An arginine at the end of a helix stood out in this site, with a glutamate, a backbone group and another arginine of the antibody's light chain gathered around it. The target was a toxin from an uncultured bacterium, possibly a single domain of it, and the binder was an antibody Fv. All structures and effects described here came from computational prediction and assessment of the interface, not from measurement.

Target sequence: MKYLDWDEKKNQKLISERGISFEEIKVAMESGKILDNFDHSNQTHYPGQKIMAVEINGYVYLVPYVEEKKKYFLKTIIPSRKATKKYLRR

Starting heavy-chain and light-chain sequences: VH: EVQLVESGGGLVQPGGSLRLSCAASGLTLSSYSMRWVRQAPGKGLEWVSLIVISGTAVYADSVKGRFIISRHNSKNILYLQMNSLRAEDTAVYFCARFSGDGGADVWGQGTAVTVSA VL: DIQLTQSPSFLSASVGDRVTITCRASQGIDTEVAWYQQKPGRAPKLLIYAADLLQSGVPSRFSGSGSGTVFTLTISSLQPEDFATYYCQQAYRIPWTFGQGTKLEIK

Predicted structure:
Amino acid sequence: MKYLDWDEKKNQKLISERGISFEEIKVAMESGKILDNFDHSNQTHYPGQKIMAVEINGYVYLVPYVEEKKKYFLKTIIPSRKATKKYLRR
Amino acid sequence: EVQLVESGGGLVQPGGSLRLSCAASGLTLSSYSMRWVRQAPGKGLEWVSLIVISGTAVYADSVKGRFIISRHNSKNILYLQMNSLRAEDTAVYFCARFSGDGGADVWGQGTAVTVSA
Amino acid sequence: DIQLTQSPSFLSASVGDRVTITCRASQGIDTEVAWYQQKPGRAPKLLIYAADLLQSGVPSRFSGSGSGTVFTLTISSLQPEDFATYYCQQAYRIPWTFGQGTKLEIK
Repeated sequence: MKYLDWDEKKNQKLISERGISFEEIKVAMESGKILDNFDHSNQTHYPGQKIMAVEINGYVYLVPYVEEKKKYFLKTIIPSRKATKKYLRR
Repeated sequence: EVQLVESGGGLVQPGGSLRLSCAASGLTLSSYSMRWVRQAPGKGLEWVSLIVISGTAVYADSVKGRFIISRHNSKNILYLQMNSLRAEDTAVYFCARFSGDGGADVWGQGTAVTVSA
Repeated sequence: DIQLTQSPSFLSASVGDRVTITCRASQGIDTEVAWYQQKPGRAPKLLIYAADLLQSGVPSRFSGSGSGTVFTLTISSLQPEDFATYYCQQAYRIPWTFGQGTKLEIK
């Protein structure tokens, strides 16, 4: 698995506003909790972006990211009730 | 089985200090966002603090600058250092594990703190 | 800060009744609401998260609904063990805030 990276200023904003960090995502990925991976549907506005669906303690987050040669650069963390229902509650 | 057990509560004078402990079993504290929530006698619930996996802490305005959340990873214990205590800090203090979308799915039974002269 | 107001604050009902408790947020919080049950001297117990998702091990008579600013917790057939205080919590933004509680008494 490639190295994970992110903007630390964005990470601190996610922590202060929502209480979740990219480190939570990293731990979940290392524990095999990636449920799905797909391209961003709007490639015109988000060229090259992909989305991981990641489970943390019974809830699913969508994590937009860009794949680079050595790393995945994580953009943000989006809680998703819809994805939780799709992947965990079927 | 996941369990959280708080300790360290007691009677303390205003301006005093107290350190609460939350011992965890069945879960590794350093793998979760953890929080403290308190409940004053006869009152509702109030979020106090959280610590994310990286060790970054966030505090409610009412305790910012006076309380310090921390953890000891090898002992699997969460702490809340409470300084400059005030009468309004009188409450039962619960530690809790983050559950998905901001709720808390595992709670300890609480430890009581009374701040009075 | 996001204020949550529960109604009613106090409710008395009989075993077998359908009970509804409402939580109103001071601003839109999407579906990011949790519901807790708390019995005297005990810690809160998570019932519902994300407005309508039932926590594992919680009886199916409990359900949640709502989005935006108005949310409900429903107990479809009240049981004697449901005597408790119920709290809603918004999970939308820190500081996480709770409703003032609804005390449910069984007749």

Residues were numbered sequentially along each chain. Each design made one swap in the parent sequence, the best found up to that point, and was compared with it.

The first design, light-chain Y92->Q, changed a CDR-L3 residue whose backbone hydrogen-bonded to that arginine, target R18. It was a far poorer predicted binder, with no reliable placement on the target. Glutamine could make the same backbone bond, so the ring may have been needed to support the loop.

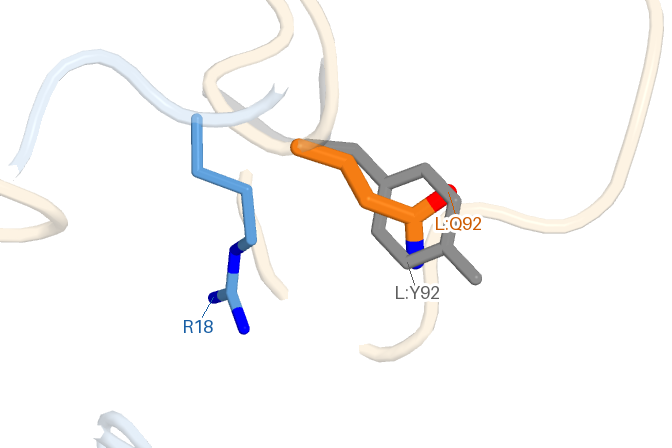
Light-chain Y92->Q beside target R18, with the old side chain gray, the new one orange and target residues blue, as in all close-ups. These views use one predicted model apiece and draw its polar contacts as dashes; a bond that most other predictions lack is treated as absent in the text.

Heavy-chain T56->H replaced a CDR-H2 threonine resting against target I15. A much poorer predicted binder resulted, and its position was uncertain. The larger imidazole ring possibly fitted badly against this aliphatic side chain.

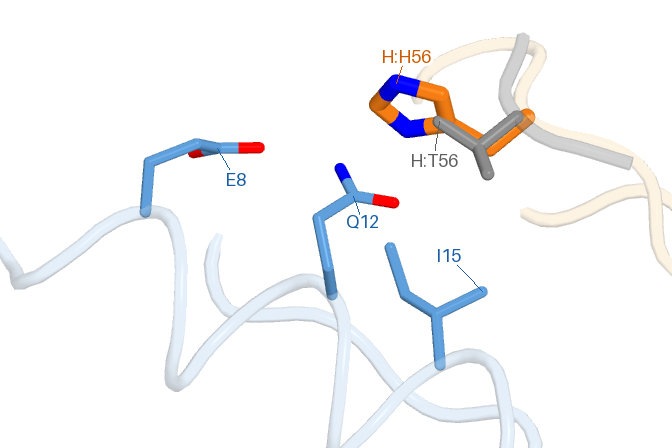
Heavy-chain T56->H with target E8, Q12 and I15.

In CDR-L2, light-chain A50->N altered an alanine that touched target Y59 and hydrogen-bonded through its backbone to target R81. This design was also a far poorer predicted binder and lacked a dependable pose. A space suited to a methyl group may have offered an amide neither room nor partners.

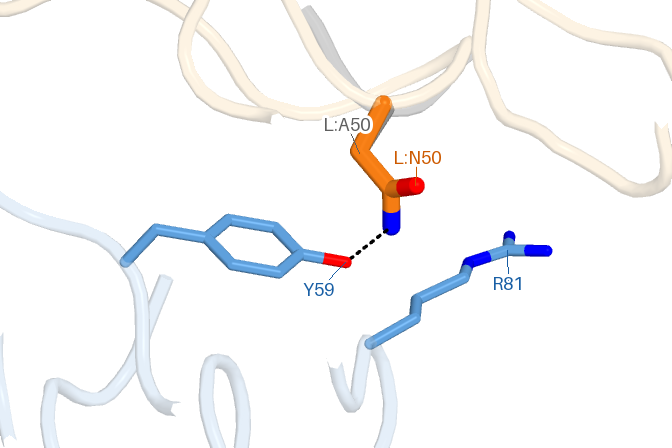
Light-chain A50->N with target Y59 and R81.

Light-chain D52->P exchanged the CDR-L2 aspartate that formed salt bridges with target R81 and K85. The variant was a much poorer predicted binder, without a convincing complex. Proline removed the complementary charge and restricted the backbone, and either could have been responsible.

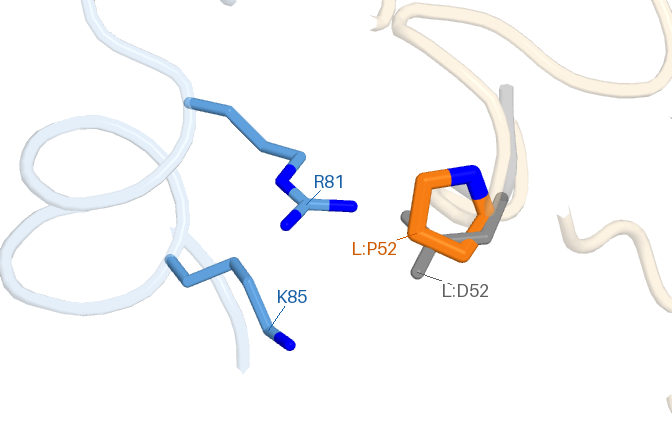
Light-chain D52->P with target R81 and K85.

Heavy-chain G100->D added a side chain in CDR-H3, where the glycine backbone hydrogen-bonded to target Y61. The result was a far poorer predicted binder that could not be placed with confidence. The loop may have lain too close to the target to accommodate a side chain.

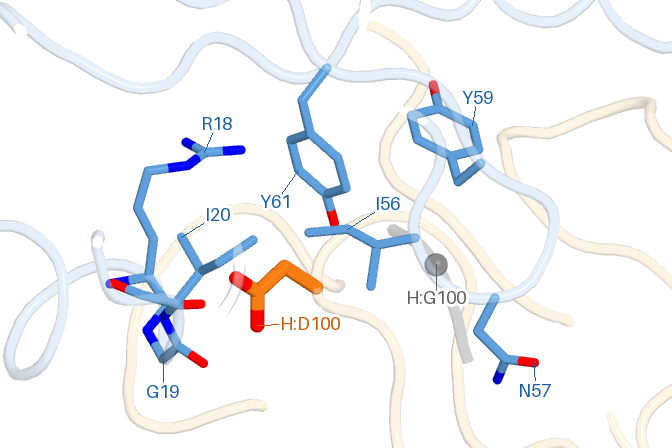
Heavy-chain G100->D laid onto the parent's pose, with target R18, G19, I20, I56, N57, Y59 and Y61.

Light-chain L53->G concerned a CDR-L2 leucine lying against target K85. It yielded a much poorer predicted binder with no settled orientation. Glycine presumably gave up nonpolar contact with the lysine's carbon chain and may also have loosened the loop.

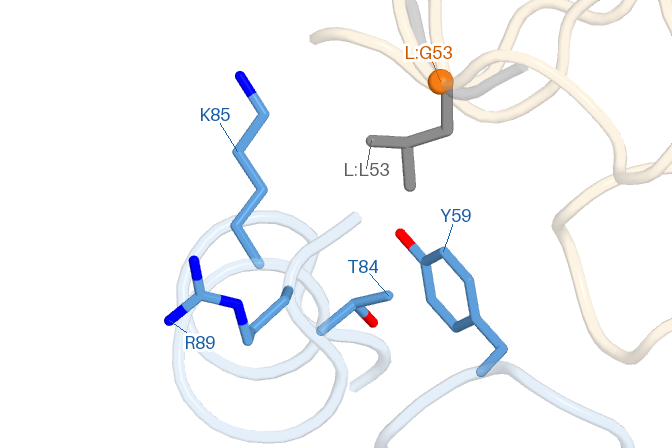
Light-chain L53->G with target Y59, T84, K85 and R89.

Heavy-chain G100->L tested a nonpolar residue at the glycine bonded to target Y61. This was a far poorer predicted binder, again without a trustworthy pose. Since leucine and aspartate fared alike, limited space or a backbone shape peculiar to glycine seemed a likelier cause than charge.

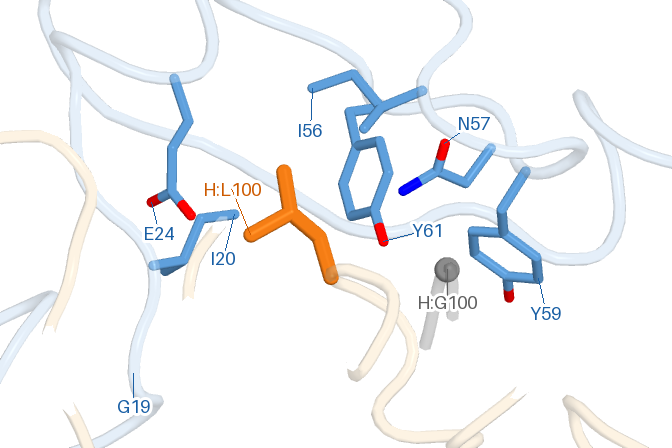
Heavy-chain G100->L with target G19, I20, E24, I56, N57, Y59 and Y61.

In CDR-H1, heavy-chain S31->N lengthened a serine that only grazed target V27. The design was a better predicted binder and became the parent sequence. Asparagine packed against V27, suggesting that its extra reach closed a small gap.

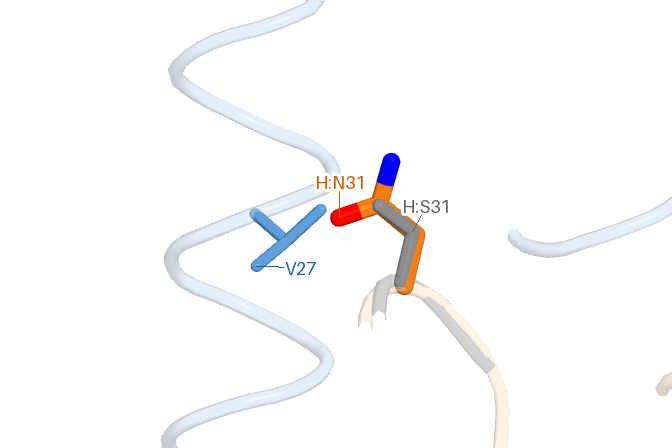
Heavy-chain S31->N with target V27.

Heavy-chain V52->T replaced one methyl with a hydroxyl in a CDR-H2 valine that contacted target I15. Despite the similar shape, it was a much poorer predicted binder, and its placement was doubtful. Burying a polar group against isoleucine was probably unfavorable.

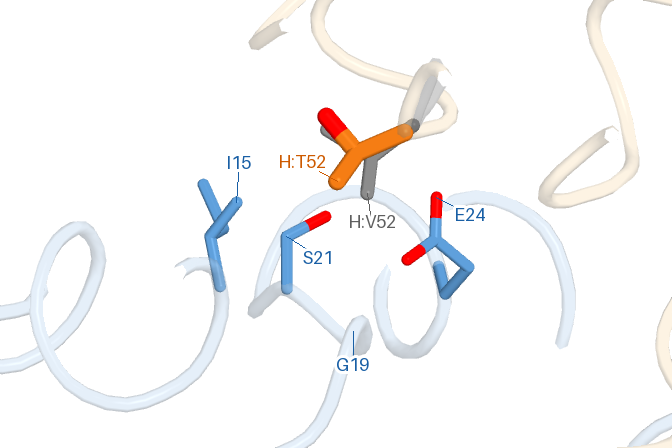
Heavy-chain V52->T laid onto the parent's pose, with target I15, G19, S21 and E24.

Heavy-chain S54->G removed a CDR-H2 side chain that leaned on target E23. A far poorer predicted binder emerged, with no credible arrangement of the complex. So small a contact hardly explained this, although glycine may have made the loop too flexible.

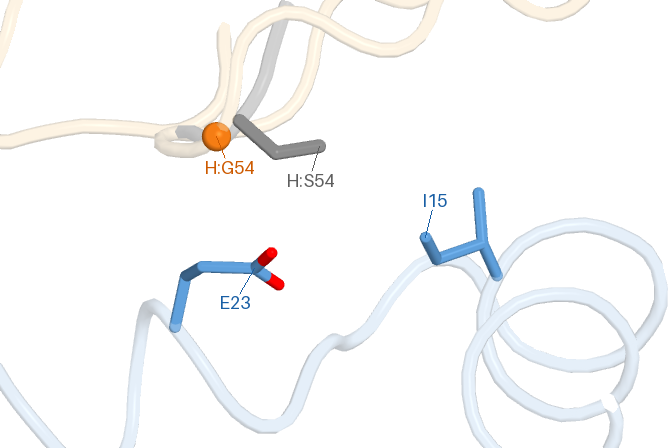
Heavy-chain S54->G with target I15 and E23.

Light-chain R93->K exchanged basic residues at a CDR-L3 position that, in the parent sequence, just brushed target E17. It was neither a better nor a poorer predicted binder, and was not kept. Lysine touched E17 equally lightly, while light-chain L53 lost a contact with target R89. Either positive side chain apparently served.

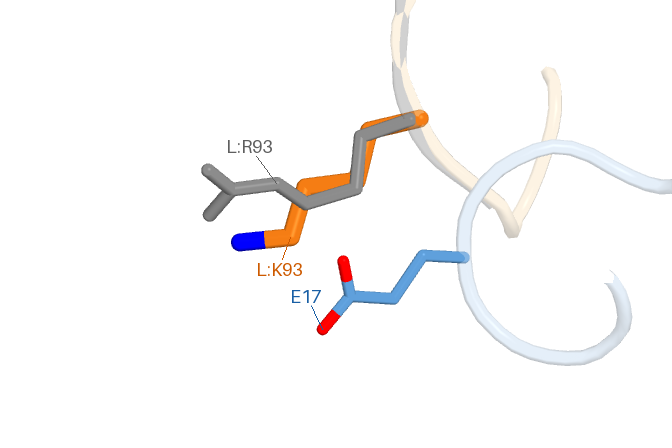
Light-chain R93->K with target E17.

Heavy-chain I53->V shortened a CDR-H2 residue that packed against target E23, E24 and V27 and hydrogen-bonded to E24 through its backbone. This gave a better predicted binder, which was carried forward. Valine lost V27 but retained the rest. Elsewhere, heavy-chain Y32 met target N57, heavy-chain S33 hydrogen-bonded to the backbone of target G19, and heavy-chain V52 reached G19 too. The smaller residue may have let the loops settle closer.

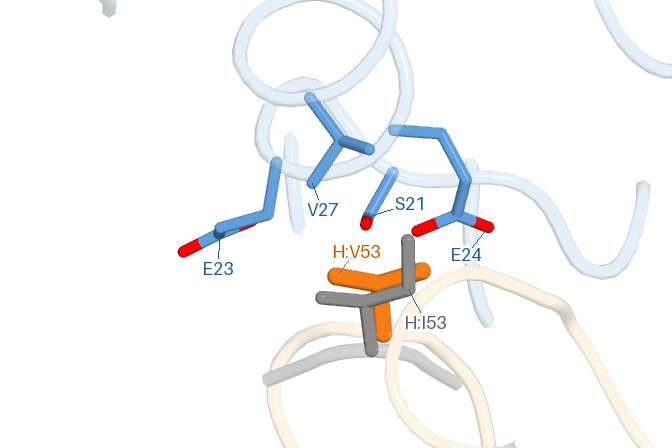
Heavy-chain I53->V with target S21, E23, E24 and V27.

Heavy-chain D101->N neutralized a CDR-H3 aspartate that lay against target Y59, its backbone bonded to target Y61. The design was a comparable predicted binder, and the parent sequence stayed. Asparagine preserved both contacts and added target P79, so the charge seemed dispensable in that setting.

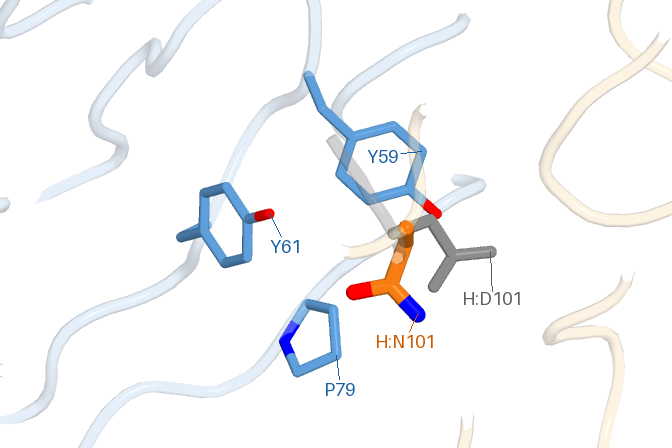
Heavy-chain D101->N with target Y59, Y61 and P79.

Heavy-chain G103->A added a methyl to a CDR-H3 residue with no persistent target contact. A better predicted binder resulted and became the parent sequence. Alanine itself made no stable contact either, but the heavy-chain G100 backbone gained hydrogen bonds to the target N57 backbone and to Y61, the latter having lapsed since the start. Heavy-chain V52 also reached target S21, while heavy-chain R97 lost its hydrogen bond to N57. The benefit was probably indirect, through a stiffer loop.

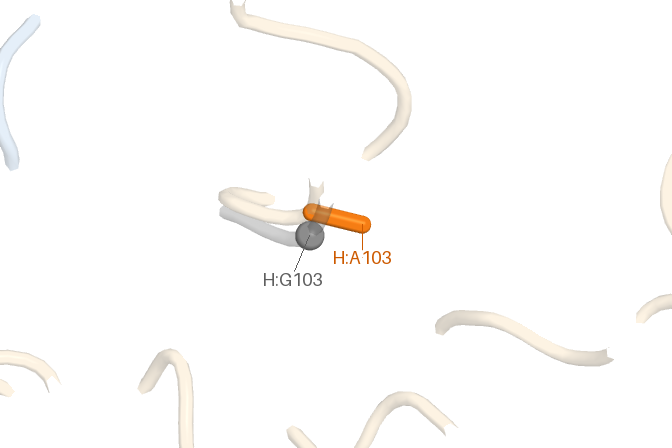
Heavy-chain G103->A, with no target residue near enough to be drawn.

Heavy-chain V52->T was revisited with the valine now touching target I15, G19 and S21. It was a poorer predicted binder, though by less than before. Threonine kept only I15, and the salt bridge between light-chain E32 and target R18 disappeared. Both tests suggested a need for a nonpolar side chain here.

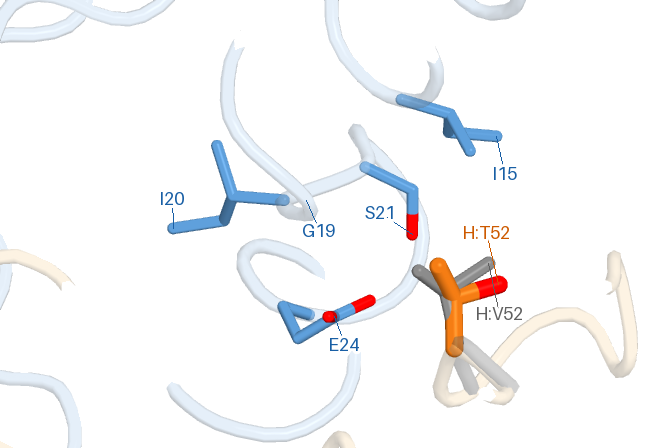
Heavy-chain V52->T with target I15, G19, I20, S21 and E24.

Heavy-chain G100->D was likewise repeated, with the glycine backbone now bonded to both target N57 and Y61. Once more it was a far poorer predicted binder with no reliable pose, consistent with a close backbone approach that left little room for a side chain.

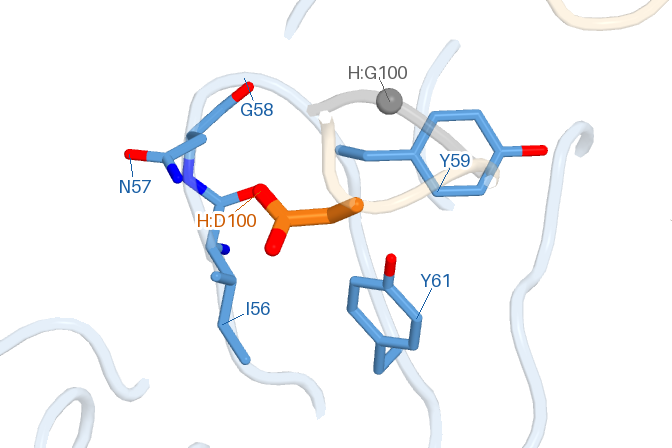
Heavy-chain G100->D with target I56, N57, G58, Y59 and Y61.

The best design overall combined heavy-chain S31->N, I53->V and G103->A. It was a far better predicted binder than the starting antibody, with a confidently modelled interface.

Final sequences: VH: EVQLVESGGGLVQPGGSLRLSCAASGLTLSNYSMRWVRQAPGKGLEWVSLIVVSGTAVYADSVKGRFIISRHNSKNILYLQMNSLRAEDTAVYFCARFSGDGAADVWGQGTAVTVSA VL: DIQLTQSPSFLSASVGDRVTITCRASQGIDTEVAWYQQKPGRAPKLLIYAADLLQSGVPSRFSGSGSGTVFTLTISSLQPEDFATYYCQQAYRIPWTFGQGTKLEIK

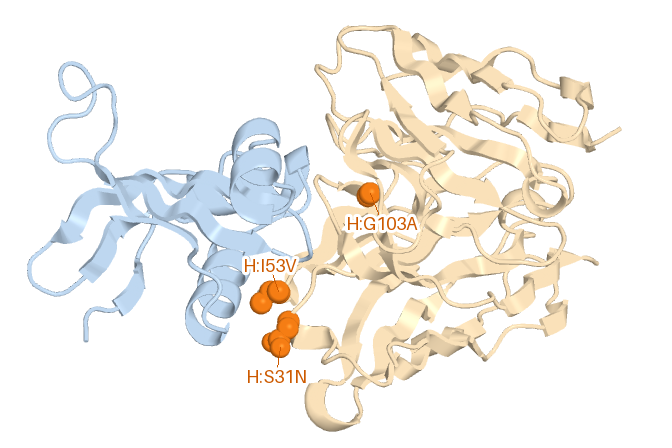
The final complex, with the target pale blue, the binder pale orange and the side chains that differ from the start as orange spheres.

Taken together, the predictions favored compact side chains along the target's I15 to V27 stretch: nonpolar heavy-chain V52 against I15, G19 and S21, heavy-chain T56 against I15, and heavy-chain V53, S54 and N31 facing E23, E24 and V27. Beside target N57 and Y61 they favored glycine at heavy-chain 100, apparently supported by alanine at 103. In the final model, target R18 paired with acidic light-chain E32 and heavy-chain D101, although the latter had tolerated asparagine earlier, and with the backbone of light-chain Y92, where tyrosine was preferred to glutamine. Target Y59 and the basic R81, K85 and R89 patch suited small light-chain A50, acidic D52 and aliphatic L53.

The changes to avoid, on these predictions, were a side chain at heavy-chain 100, a hydroxyl at heavy-chain 52, added bulk at heavy-chain 56 or light-chain 50, proline at light-chain 52, and glycine at heavy-chain 54 or light-chain 53.